# An Antibody Fv on the Toxin MazF: Reading an Interface Swap by Swap

## The starting interface

The target is the endoribonuclease MazF from Macrococcus, the toxin half of a toxin–antitoxin pair. The binder is an antibody Fv, with heavy domain VH and light domain VL. Every structure and every outcome here is computed, not measured at the bench.

Target sequence (MazF): MVEQGTIIKLDLNPTKGKEQAGYRPALVISNKDFNEFTNLVILCPISTTSNSFPLHINLEDNLFTKGKVLCQHPKTIDLNTREYKTIEKVSDEFLNKICTIVSACILPINQ

Starting design (VH and VL): VH: QVQLQQSGPELVRPGVSVKISCKGSGYTKTSDLLHWVKQSHAESLEWIGVIFLDDGETNYNQKFKDKATMTVDISSSTAYLELARLTSEDSAIYYCARDDDDTLAAAYWGQGTLVTVSS VL: DIVMTQTPKFLLVSAGDKVTITCKASQSIDSRLTWYQQKPGQSPKLLIYYASDRYAGVPDRFTGSGYGTDFTFTISTVQAEDLAVYFCQQNYRIPLTFGGGTKVEIK

The predicted pose of the binder on its target:
Amino acid sequence: MVEQGTIIKLDLNPTKGKEQAGYRPALVISNKDFNEFTNLVILCPISTTSNSFPLHINLEDNLFTKGKVLCQHPKTIDLNTREYKTIEKVSDEFLNKICTIVSACILPINQ
Amino acid sequence: QVQLQQSGPELVRPGVSVKISCKGSGYTKTSDLLHWVKQSHAESLEWIGVIFLDDGETNYNQKFKDKATMTVDISSSTAYLELARLTSEDSAIYYCARDDDDTLAAAYWGQGTLVTVSS
Amino acid sequence: DIVMTQTPKFLLVSAGDKVTITCKASQSIDSRLTWYQQKPGQSPKLLIYYASDRYAGVPDRFTGSGYGTDFTFTISTVQAEDLAVYFCQQNYRIPLTFGGGTKVEIK
């Protein structure tokens, strides 16, 4: 099972018309308990071409993967039905930063 | 049953270039990451870089940036390491290695290619 | 670059002895520490990943532990076939870097 904090490549958007490399990187943010209970993962896409935006968080320096994590675009994916490849794992500190930002997008605002 | 087969040993003169190949066979759950590693002596391993077998993207150790060029033939999944302007310091065994998807660590290693640069 | 300092450089032991090898990283690498075994004339073989997880087929006598900067590799009861050079490697940041190796010889 893919662990939380792993960067994977997979096809997030079925845009068929060209036979080019279709897999894009994404960061798995869901924890082990969620993944095992549901057989799903929650991931955020990683993009190299995104504009500057407060929820687009630069990856750590000196990873194999380049780009920004799109924290406003979490997706729930069944990896058992998808081809994917694993690349690397981000640091624990970075993972916590991303999970904090995503959680802040959905936690209620006190009135 | 995974095998990474490297090209044979090279004996070359200083100043020339050499190109080493690495081709995988056998089924495995490997990532697309293929590493090159230099071993100058029994207790010296140095990471040269990684190449992605699916698209040819590379990450180099800066120490080797002007010495080594990694390429891949995507259709055959054969990786190449070219070493330029060889000197005696380049004499070493060069390994290719691939990550295992489950471990994110190099689990599959080629047999090594001995490069000897003689005057 | 992250410097991996591996000690000791050499061990001469008897069969059945406990072997302990340490690696210290120049900065935190979380648990991204891998241990390799290289027997004479062979390619490196993966033993331990994520600091403490044994790769498939690796005997129970090989264990690893640590987090952050200080890591330990242990052979609980060394056997004649364990004669090798052992390396740690960090998989945390490029350039990936190896320790200087520990040569283990059996009396």

Residues are numbered sequentially along each chain, not by an antibody scheme.

The target surface combines a greasy spot, Phe64, with charged neighbors: Lys9, Lys85 and Lys89 on strands, and Glu60 in a loop. In the starting model, VH Leu33, Trp47, Val50, Phe52 and Asn59 gather around Phe64. VH Asp32 forms a salt bridge with target Lys85, while VH Asp54 and Asp55 pair with Lys9. VH Leu104 lies against Thr86 and Glu88.

VL covers the other side. Its Arg93 forms a salt bridge with target Glu60, Ile94 shares a backbone-to-backbone hydrogen bond with Asn62, and Tyr92 rests on Ser91. VL Asp30 hydrogen-bonds to the backbone of target Asp92, although the two acids sit uneasily close.

Each variant below is compared with the template, the best design so far.

## CDR-H1, CDR-H2 and the edge of CDR-L3

The first variant combines VH Thr30Asp with VL Tyr92Arg. Thr30, in CDR-H1, only grazes target Lys85; Tyr92, in CDR-L3, rests on Ser91. The pair is disfavored by the calculation, and the template stays as it is. Asp30 still only grazes Lys85. Arg92 keeps Ser91, adds a hydrogen bond to it and takes over the salt bridge with Glu60, which VL Arg93 loses. Probably the second arginine mostly relocates a charge pairing that already exists.

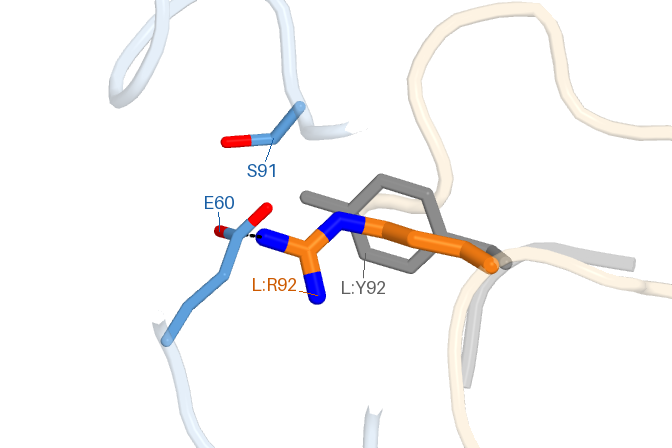
VL Tyr92Arg, with target Glu60 and Ser91; the old side chain is gray, the new one orange and the target blue. Throughout, dashed lines are the polar contacts of just the one model drawn; a bond that most other predictions lack is treated as absent in the text.

The next variant joins VH Thr30Asn to VH Phe52Asp. Phe52, in CDR-H2, lies against target Phe64 and Ile87. This variant is more likely to bind, by the model, and both swaps enter the template. The Asn30 side chain hydrogen-bonds to the backbone of Tyr84, and its own backbone hydrogen-bonds with Thr86. Asp52 gives up the greasy contacts for a salt bridge with Lys9. VH Lys29 gains a backbone hydrogen bond to Lys85, and VH Glu57 replaces Asp54 as a partner of Lys9. The new polar contacts plausibly help, but the two swaps cannot be credited separately.

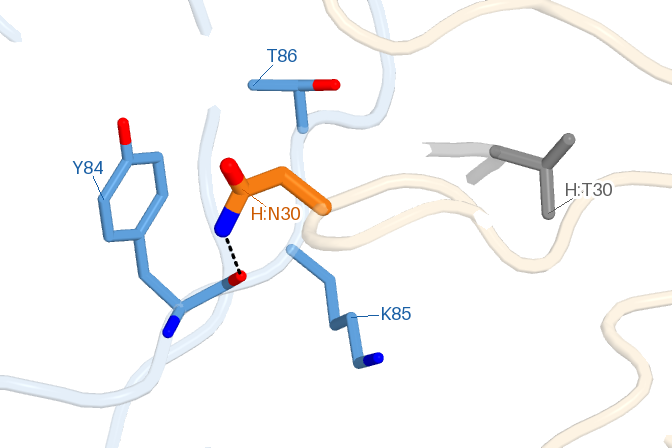
VH Thr30Asn, with the old binder laid onto the new pose, beside target Tyr84, Lys85 and Thr86.

VH Val50Phe and Asp52Leu come next, both in CDR-H2. Val50 rests on target Phe64, and Asp52 holds Lys9. The pair is predicted to be strongly deleterious and is not kept. Phe50 still meets Phe64, but Leu52 only brushes Lys9 and Ile87, and VH Trp47 loses its contact with Phe64. The bulk of Phe50 may disturb the packing around Phe64.

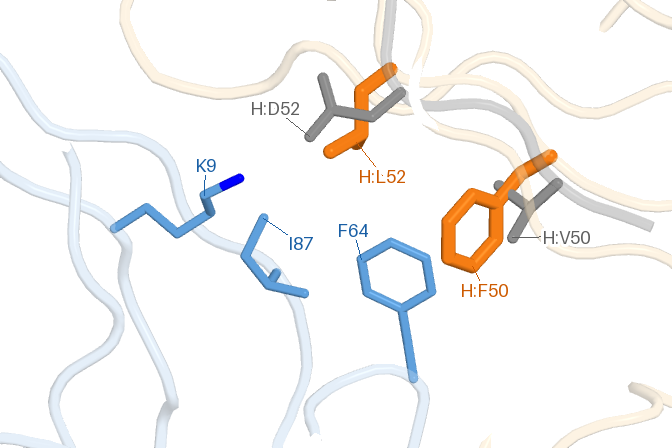
VH Val50Phe and Asp52Leu, near target Lys9, Phe64 and Ile87.

## CDR-L3 along the Glu60–Phe64 loop

Here VL Arg93Lys and Ile94Thr change together. Arg93 pairs with target Glu60, hydrogen-bonds to the backbone of Asp61 and lies against Asn62 and Leu63. Ile94 shares its backbone hydrogen bond with Asn62 and covers Leu63 and Phe64. The variant is far less likely to bind, by the model, so the template is unchanged. The model finds no placement it trusts, so there are no contacts to explain the result, even though lysine keeps the positive charge.

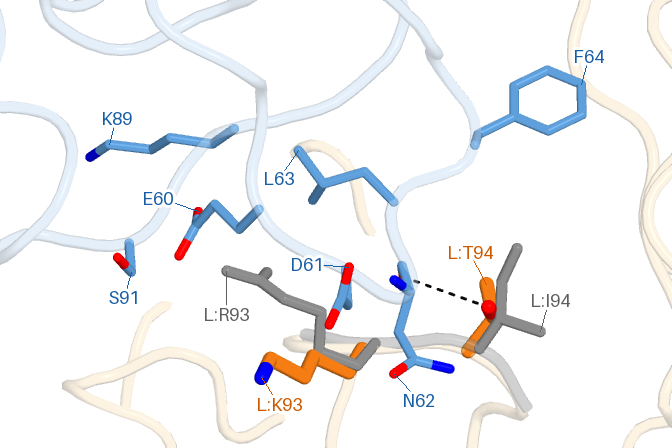
VL Arg93Lys and Ile94Thr, near target Glu60, Asp61, Asn62, Leu63, Phe64, Lys89 and Ser91.

## Heavy-chain loops around Lys9, Lys85 and Phe64

VH Lys29Met is paired with VH Asn59Ile. Lys29 reaches target Lys85 through a backbone hydrogen bond, and Asn59 rests on Phe64. The calculation strongly disfavors the change, which is dropped. Met29 has no lasting contact, while Ile59 stays on Phe64. Nearby, Asn30 no longer lies against Tyr84 and Glu57 loses its salt bridge with Lys9. That lost charge pairing may be part of the cost.

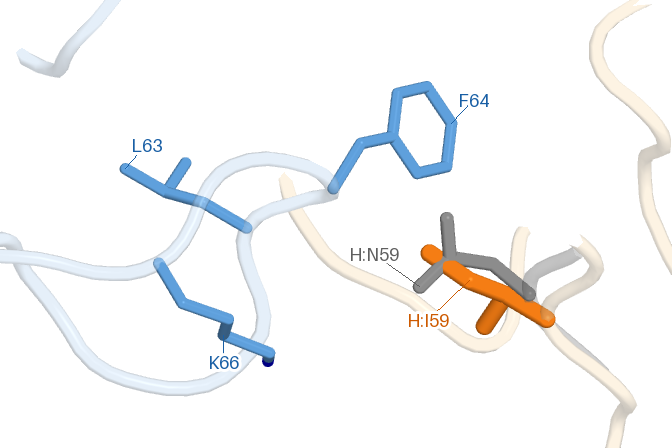
VH Asn59Ile, near target Leu63, Phe64 and Lys66.

VH Asp52Tyr and Leu104Trp are tried next. Asp52 pairs with target Lys9; Leu104, in CDR-H3, lies against Thr86 and Glu88. This variant is expected to hurt binding badly, and neither swap is retained. Tyr52 moves onto Ile87, giving up the salt bridge. Trp104 stays on Glu88 but trades Thr86 for Thr6. VL Tyr50 gains a hydrogen bond to Lys89, while VH Lys29 loses its bond to Lys85. Tryptophan is much larger than leucine and probably does not fit the same space.

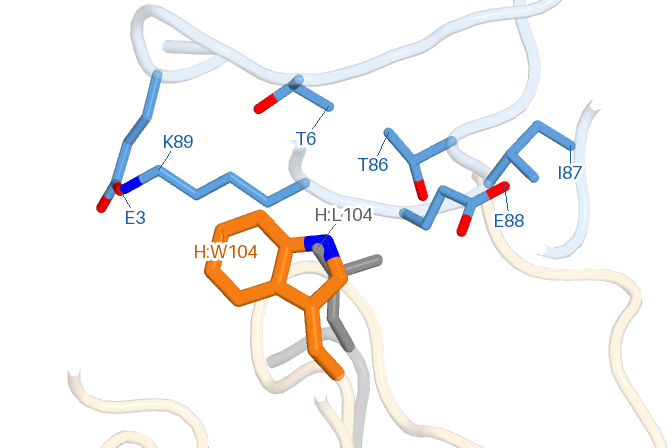
VH Leu104Trp, near target Glu3, Thr6, Thr86, Ile87, Glu88 and Lys89.

## CDR-H1, CDR-L2 and their neighbors

VH Asp32Gly accompanies VL Tyr50Trp. Asp32 forms a salt bridge with target Lys85, whereas Tyr50, in CDR-L2, only skims Glu3. The variant is predicted to be deleterious, leaving the template in place. Gly32 barely reaches Thr86, and Trp50 settles on Lys89. VH Asp52 and Asp54 now pair with Lys85, but Lys29 loses its backbone bond there and Asn30 loses its backbone bonds with Thr86. Glycine has no charge to offer Lys85, a likely part of the loss.

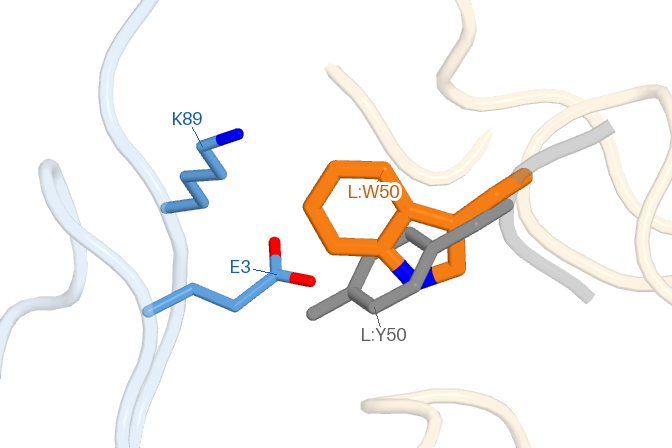
VL Tyr50Trp, near target Glu3 and Lys89.

VL Tyr50Leu and Arg93Met form the next variant. Tyr50 again contributes little, at Glu3; Arg93 holds Glu60 and the backbone of Asp61. The pair is less likely to bind, by the model, and is set aside. Leu50 adds nothing new. Met93 keeps only Asn62, although VL Arg32 gains a hydrogen bond to the backbone of Lys89. Uncharged methionine cannot replace the salt bridge with Glu60, which probably matters.

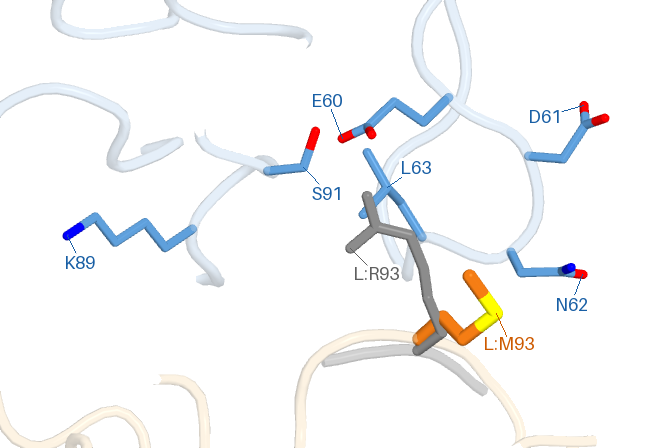
VL Arg93Met, near target Glu60, Asp61, Asn62, Leu63, Lys89 and Ser91.

VH Lys29Phe and Asp32Phe then place two aromatic rings in CDR-H1. Lys29 gives a backbone hydrogen bond to target Lys85, and Asp32 a salt bridge to the same residue. The calculation disfavors the pair, and the template does not change. Phe29 finds no stable partner and Phe32 only grazes Lys85. VH Asp52 and Asp54 turn to Lys85, while Asn30 gives up Tyr84 and its backbone-to-backbone bond with Thr86. As with glycine, phenylalanine lacks the negative charge that suits Lys85.

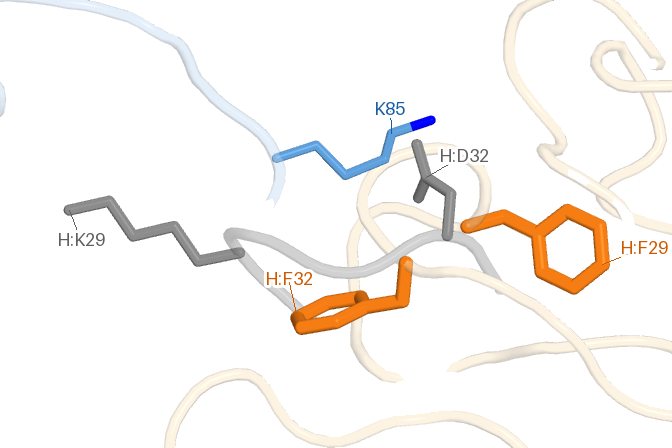
VH Lys29Phe and Asp32Phe, near target Lys85.

VH Asn59Tyr is combined with VL Tyr92Ala. Asn59 rests on target Phe64, and Tyr92 on Ser91. This variant is expected to hurt, and the template keeps both original residues. Tyr59 stays on Phe64 and adds a side-chain hydrogen bond to its backbone. Ala92 loses Ser91 and just touches Leu63. Alanine is probably too small to cover Ser91, and the new bond from Tyr59 does not make up the difference.

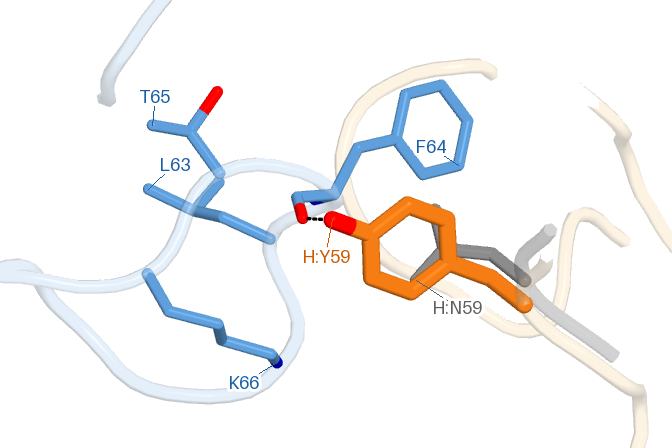
VH Asn59Tyr, near target Leu63, Phe64, Thr65 and Lys66.

## The light chain around Phe64

VL Ile94Leu and Leu96Asn both lie in CDR-L3. Ile94 bonds with the backbone of target Asn62 and covers Leu63 and Phe64; Leu96 makes only slight contact with Phe64. The variant is predicted to be neutral and does not replace the template. Leu94 keeps the backbone bond and Phe64, while Asn96 touches nothing steadily. On VH, Asp54 takes over from Glu57 at Lys9, Asp52 reaches Phe64 as Trp47 leaves it, and Asp101 lies against Thr86. These gains and losses may roughly cancel.

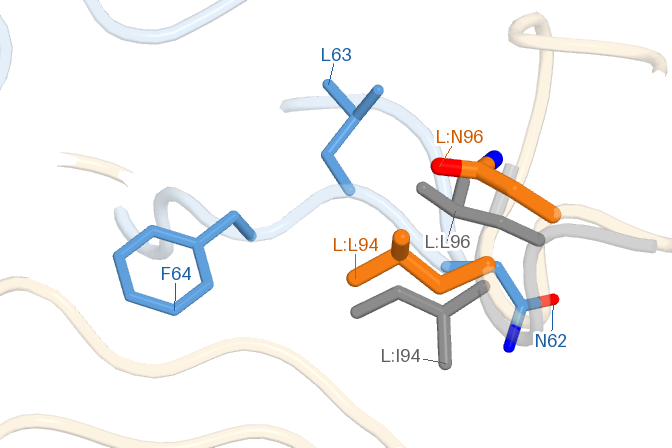
VL Ile94Leu and Leu96Asn, near target Asn62, Leu63 and Phe64.

VL Arg32Gly, in CDR-L1, is joined to VL Leu96Phe. Arg32 lightly touches target Lys89, and Leu96 does the same at Phe64. The pair is strongly disfavored by the calculation and is not carried forward. No reliable placement emerges, so the contacts cannot say why or which swap is responsible.

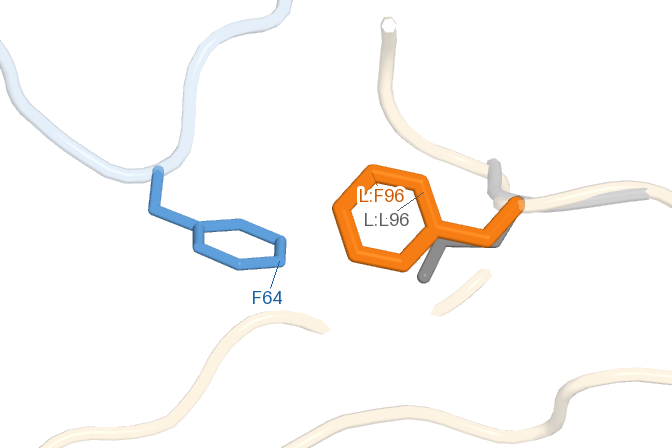
VL Leu96Phe, with the variant laid onto the earlier design's pose, near target Phe64.

## CDR-H1 and CDR-H3 beside Thr86

VH Asn30Ile and Asp101Leu change together. Asn30 bonds to the backbone of target Tyr84 and, through its own backbone, to Thr86; Asp101, in CDR-H3, only grazes Thr86. The variant is predicted to be strongly deleterious, and the template stands. Ile30 loses all steady contact, and Leu101 still only grazes Thr86. VH Asp52 and Asp54 pair with Lys85, VL Arg32 bonds to the backbone of Lys89, and VH Lys29 loses its bond to Lys85. Isoleucine's side chain cannot hydrogen-bond to Tyr84, a likely share of the damage.

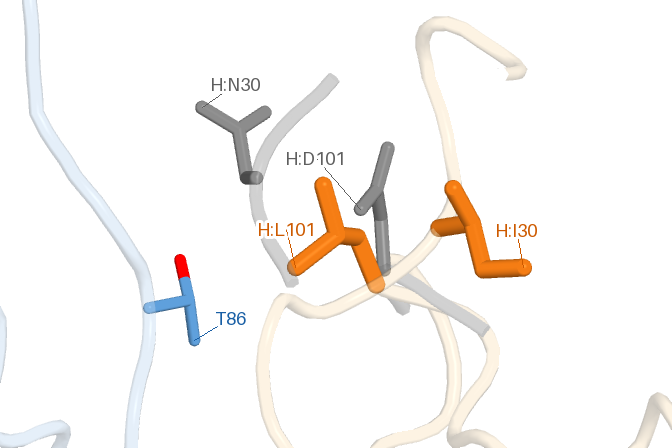
VH Asn30Ile and Asp101Leu, with the old binder laid onto the new pose, near target Thr86.

## CDR-H1, CDR-H2 and CDR-L3 in combination

VH Asp52Ser is paired with VL Tyr92Phe. Asp52 forms a salt bridge with target Lys9, and Tyr92 rests on Ser91. The model finds this variant more likely to bind, and both swaps join the template. Ser52 makes no steady contact, while Phe92 keeps its place on Ser91. The listed contacts do not explain the gain, since a salt bridge disappears, and the swaps are not separated.

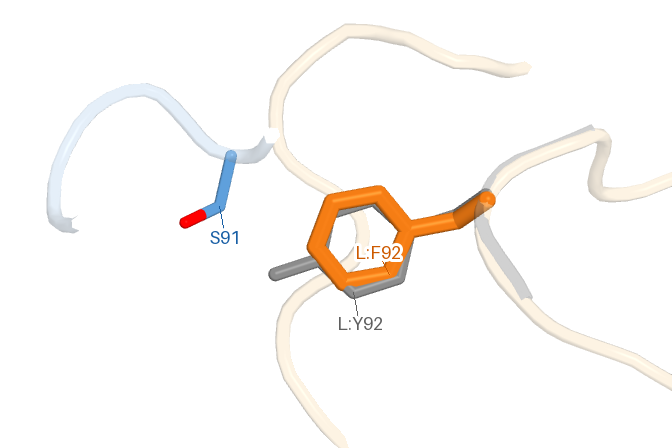
VL Tyr92Phe, near target Ser91.

VH Ser52Asp now restores the acid, alongside VL Ile94Leu. Ser52 has no steady partner; Ile94 bonds with the backbone of target Asn62 and covers Leu63 and Phe64. The pair is less likely to bind, by the model, so Ser52 and Ile94 remain. Asp52 regains Lys9 and touches Phe64, and Leu94 keeps its backbone bond, Leu63 and Phe64. But Lys29 loses Lys85, Asn30 loses the backbone of Tyr84, and Trp47 loses Phe64. Those losses may outweigh the recovered salt bridge.

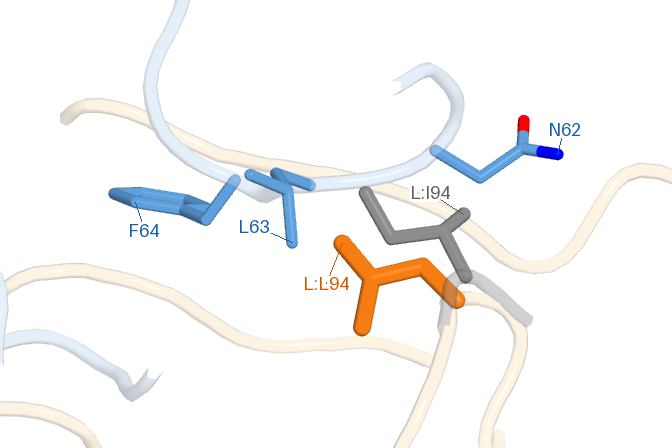
VL Ile94Leu in the variant with VH Ser52Asp, near target Asn62, Leu63 and Phe64.

VH Ser31Asn comes with VL Ile94Leu. Ser31, in CDR-H1, barely meets target Lys85, and Ile94 makes the contacts just described. The variant is predicted to be deleterious, and the template is kept. Asn31 hydrogen-bonds with Thr86, including its backbone, and Leu94 keeps Asn62 and Phe64 but not Leu63. Asp54 replaces Glu57 at Lys9, while Asn30 loses the backbone of Tyr84 and Trp47 loses Phe64. The new polar contacts probably come at the expense of existing ones.

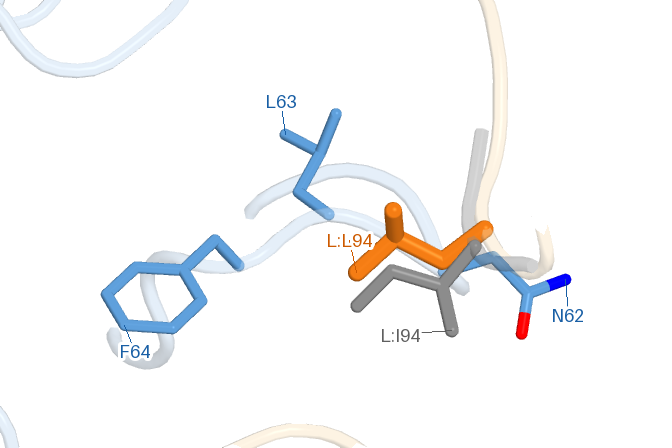
VL Ile94Leu in the variant with VH Ser31Asn, near target Asn62, Leu63 and Phe64.

The best design overall therefore carries VH Thr30Asn, VH Phe52Ser and VL Tyr92Phe, and is predicted to bind better than the starting design.

Final design (VH and VL): VH: QVQLQQSGPELVRPGVSVKISCKGSGYTKNSDLLHWVKQSHAESLEWIGVISLDDGETNYNQKFKDKATMTVDISSSTAYLELARLTSEDSAIYYCARDDDDTLAAAYWGQGTLVTVSS VL: DIVMTQTPKFLLVSAGDKVTITCKASQSIDSRLTWYQQKPGQSPKLLIYYASDRYAGVPDRFTGSGYGTDFTFTISTVQAEDLAVYFCQQNFRIPLTFGGGTKVEIK

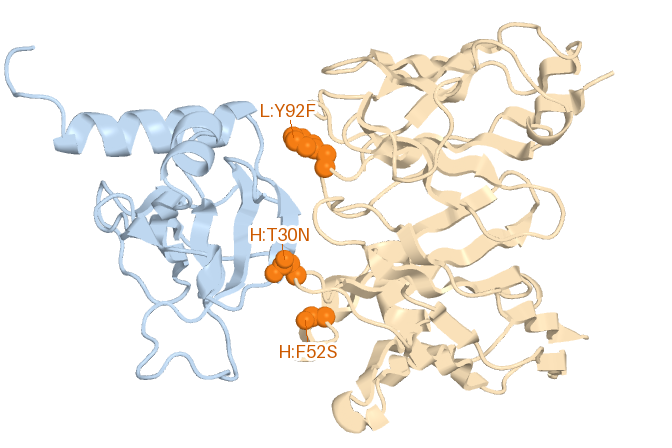
The whole final complex, with the target pale blue, the binder pale orange and the side chains that differ from the start shown as orange spheres.

## What this target wants from a binder

The predictions favor a polar, uncharged side chain at VH 30: asparagine reaches the backbone of target Tyr84, while the variants with aspartate or isoleucine lose out. At VH 32 they favor an acid facing Lys85, since the glycine and phenylalanine variants both fall behind. Acids at VH 55 and 57 serve Lys9 in the final model.

Around Phe64, the predictions favor keeping VH Leu33, Trp47, Val50 and Asn59. The bulkier swaps at 50 and 59 appear only in disfavored variants, as does tryptophan at VH 104. VH 52 is harder to read: aspartate and then serine arrive in favored variants, leucine and tyrosine in strongly disfavored ones, always with a partner swap.

On VL, the predictions favor arginine at 93, facing Glu60, and an aromatic residue at 92, over Ser91. Isoleucine at 94 is the safer choice: leucine is neutral in one pairing and disfavored in two, and threonine appears in a strongly disfavored one.

What to avoid, on this evidence, is stripping charge from VH 32 or VL 93, or buying a new contact by disturbing the CDR-H1 bonds to Tyr84, Lys85 and Thr86. Because every variant joins two swaps, these lessons remain inferences about positions, not proof about single residues.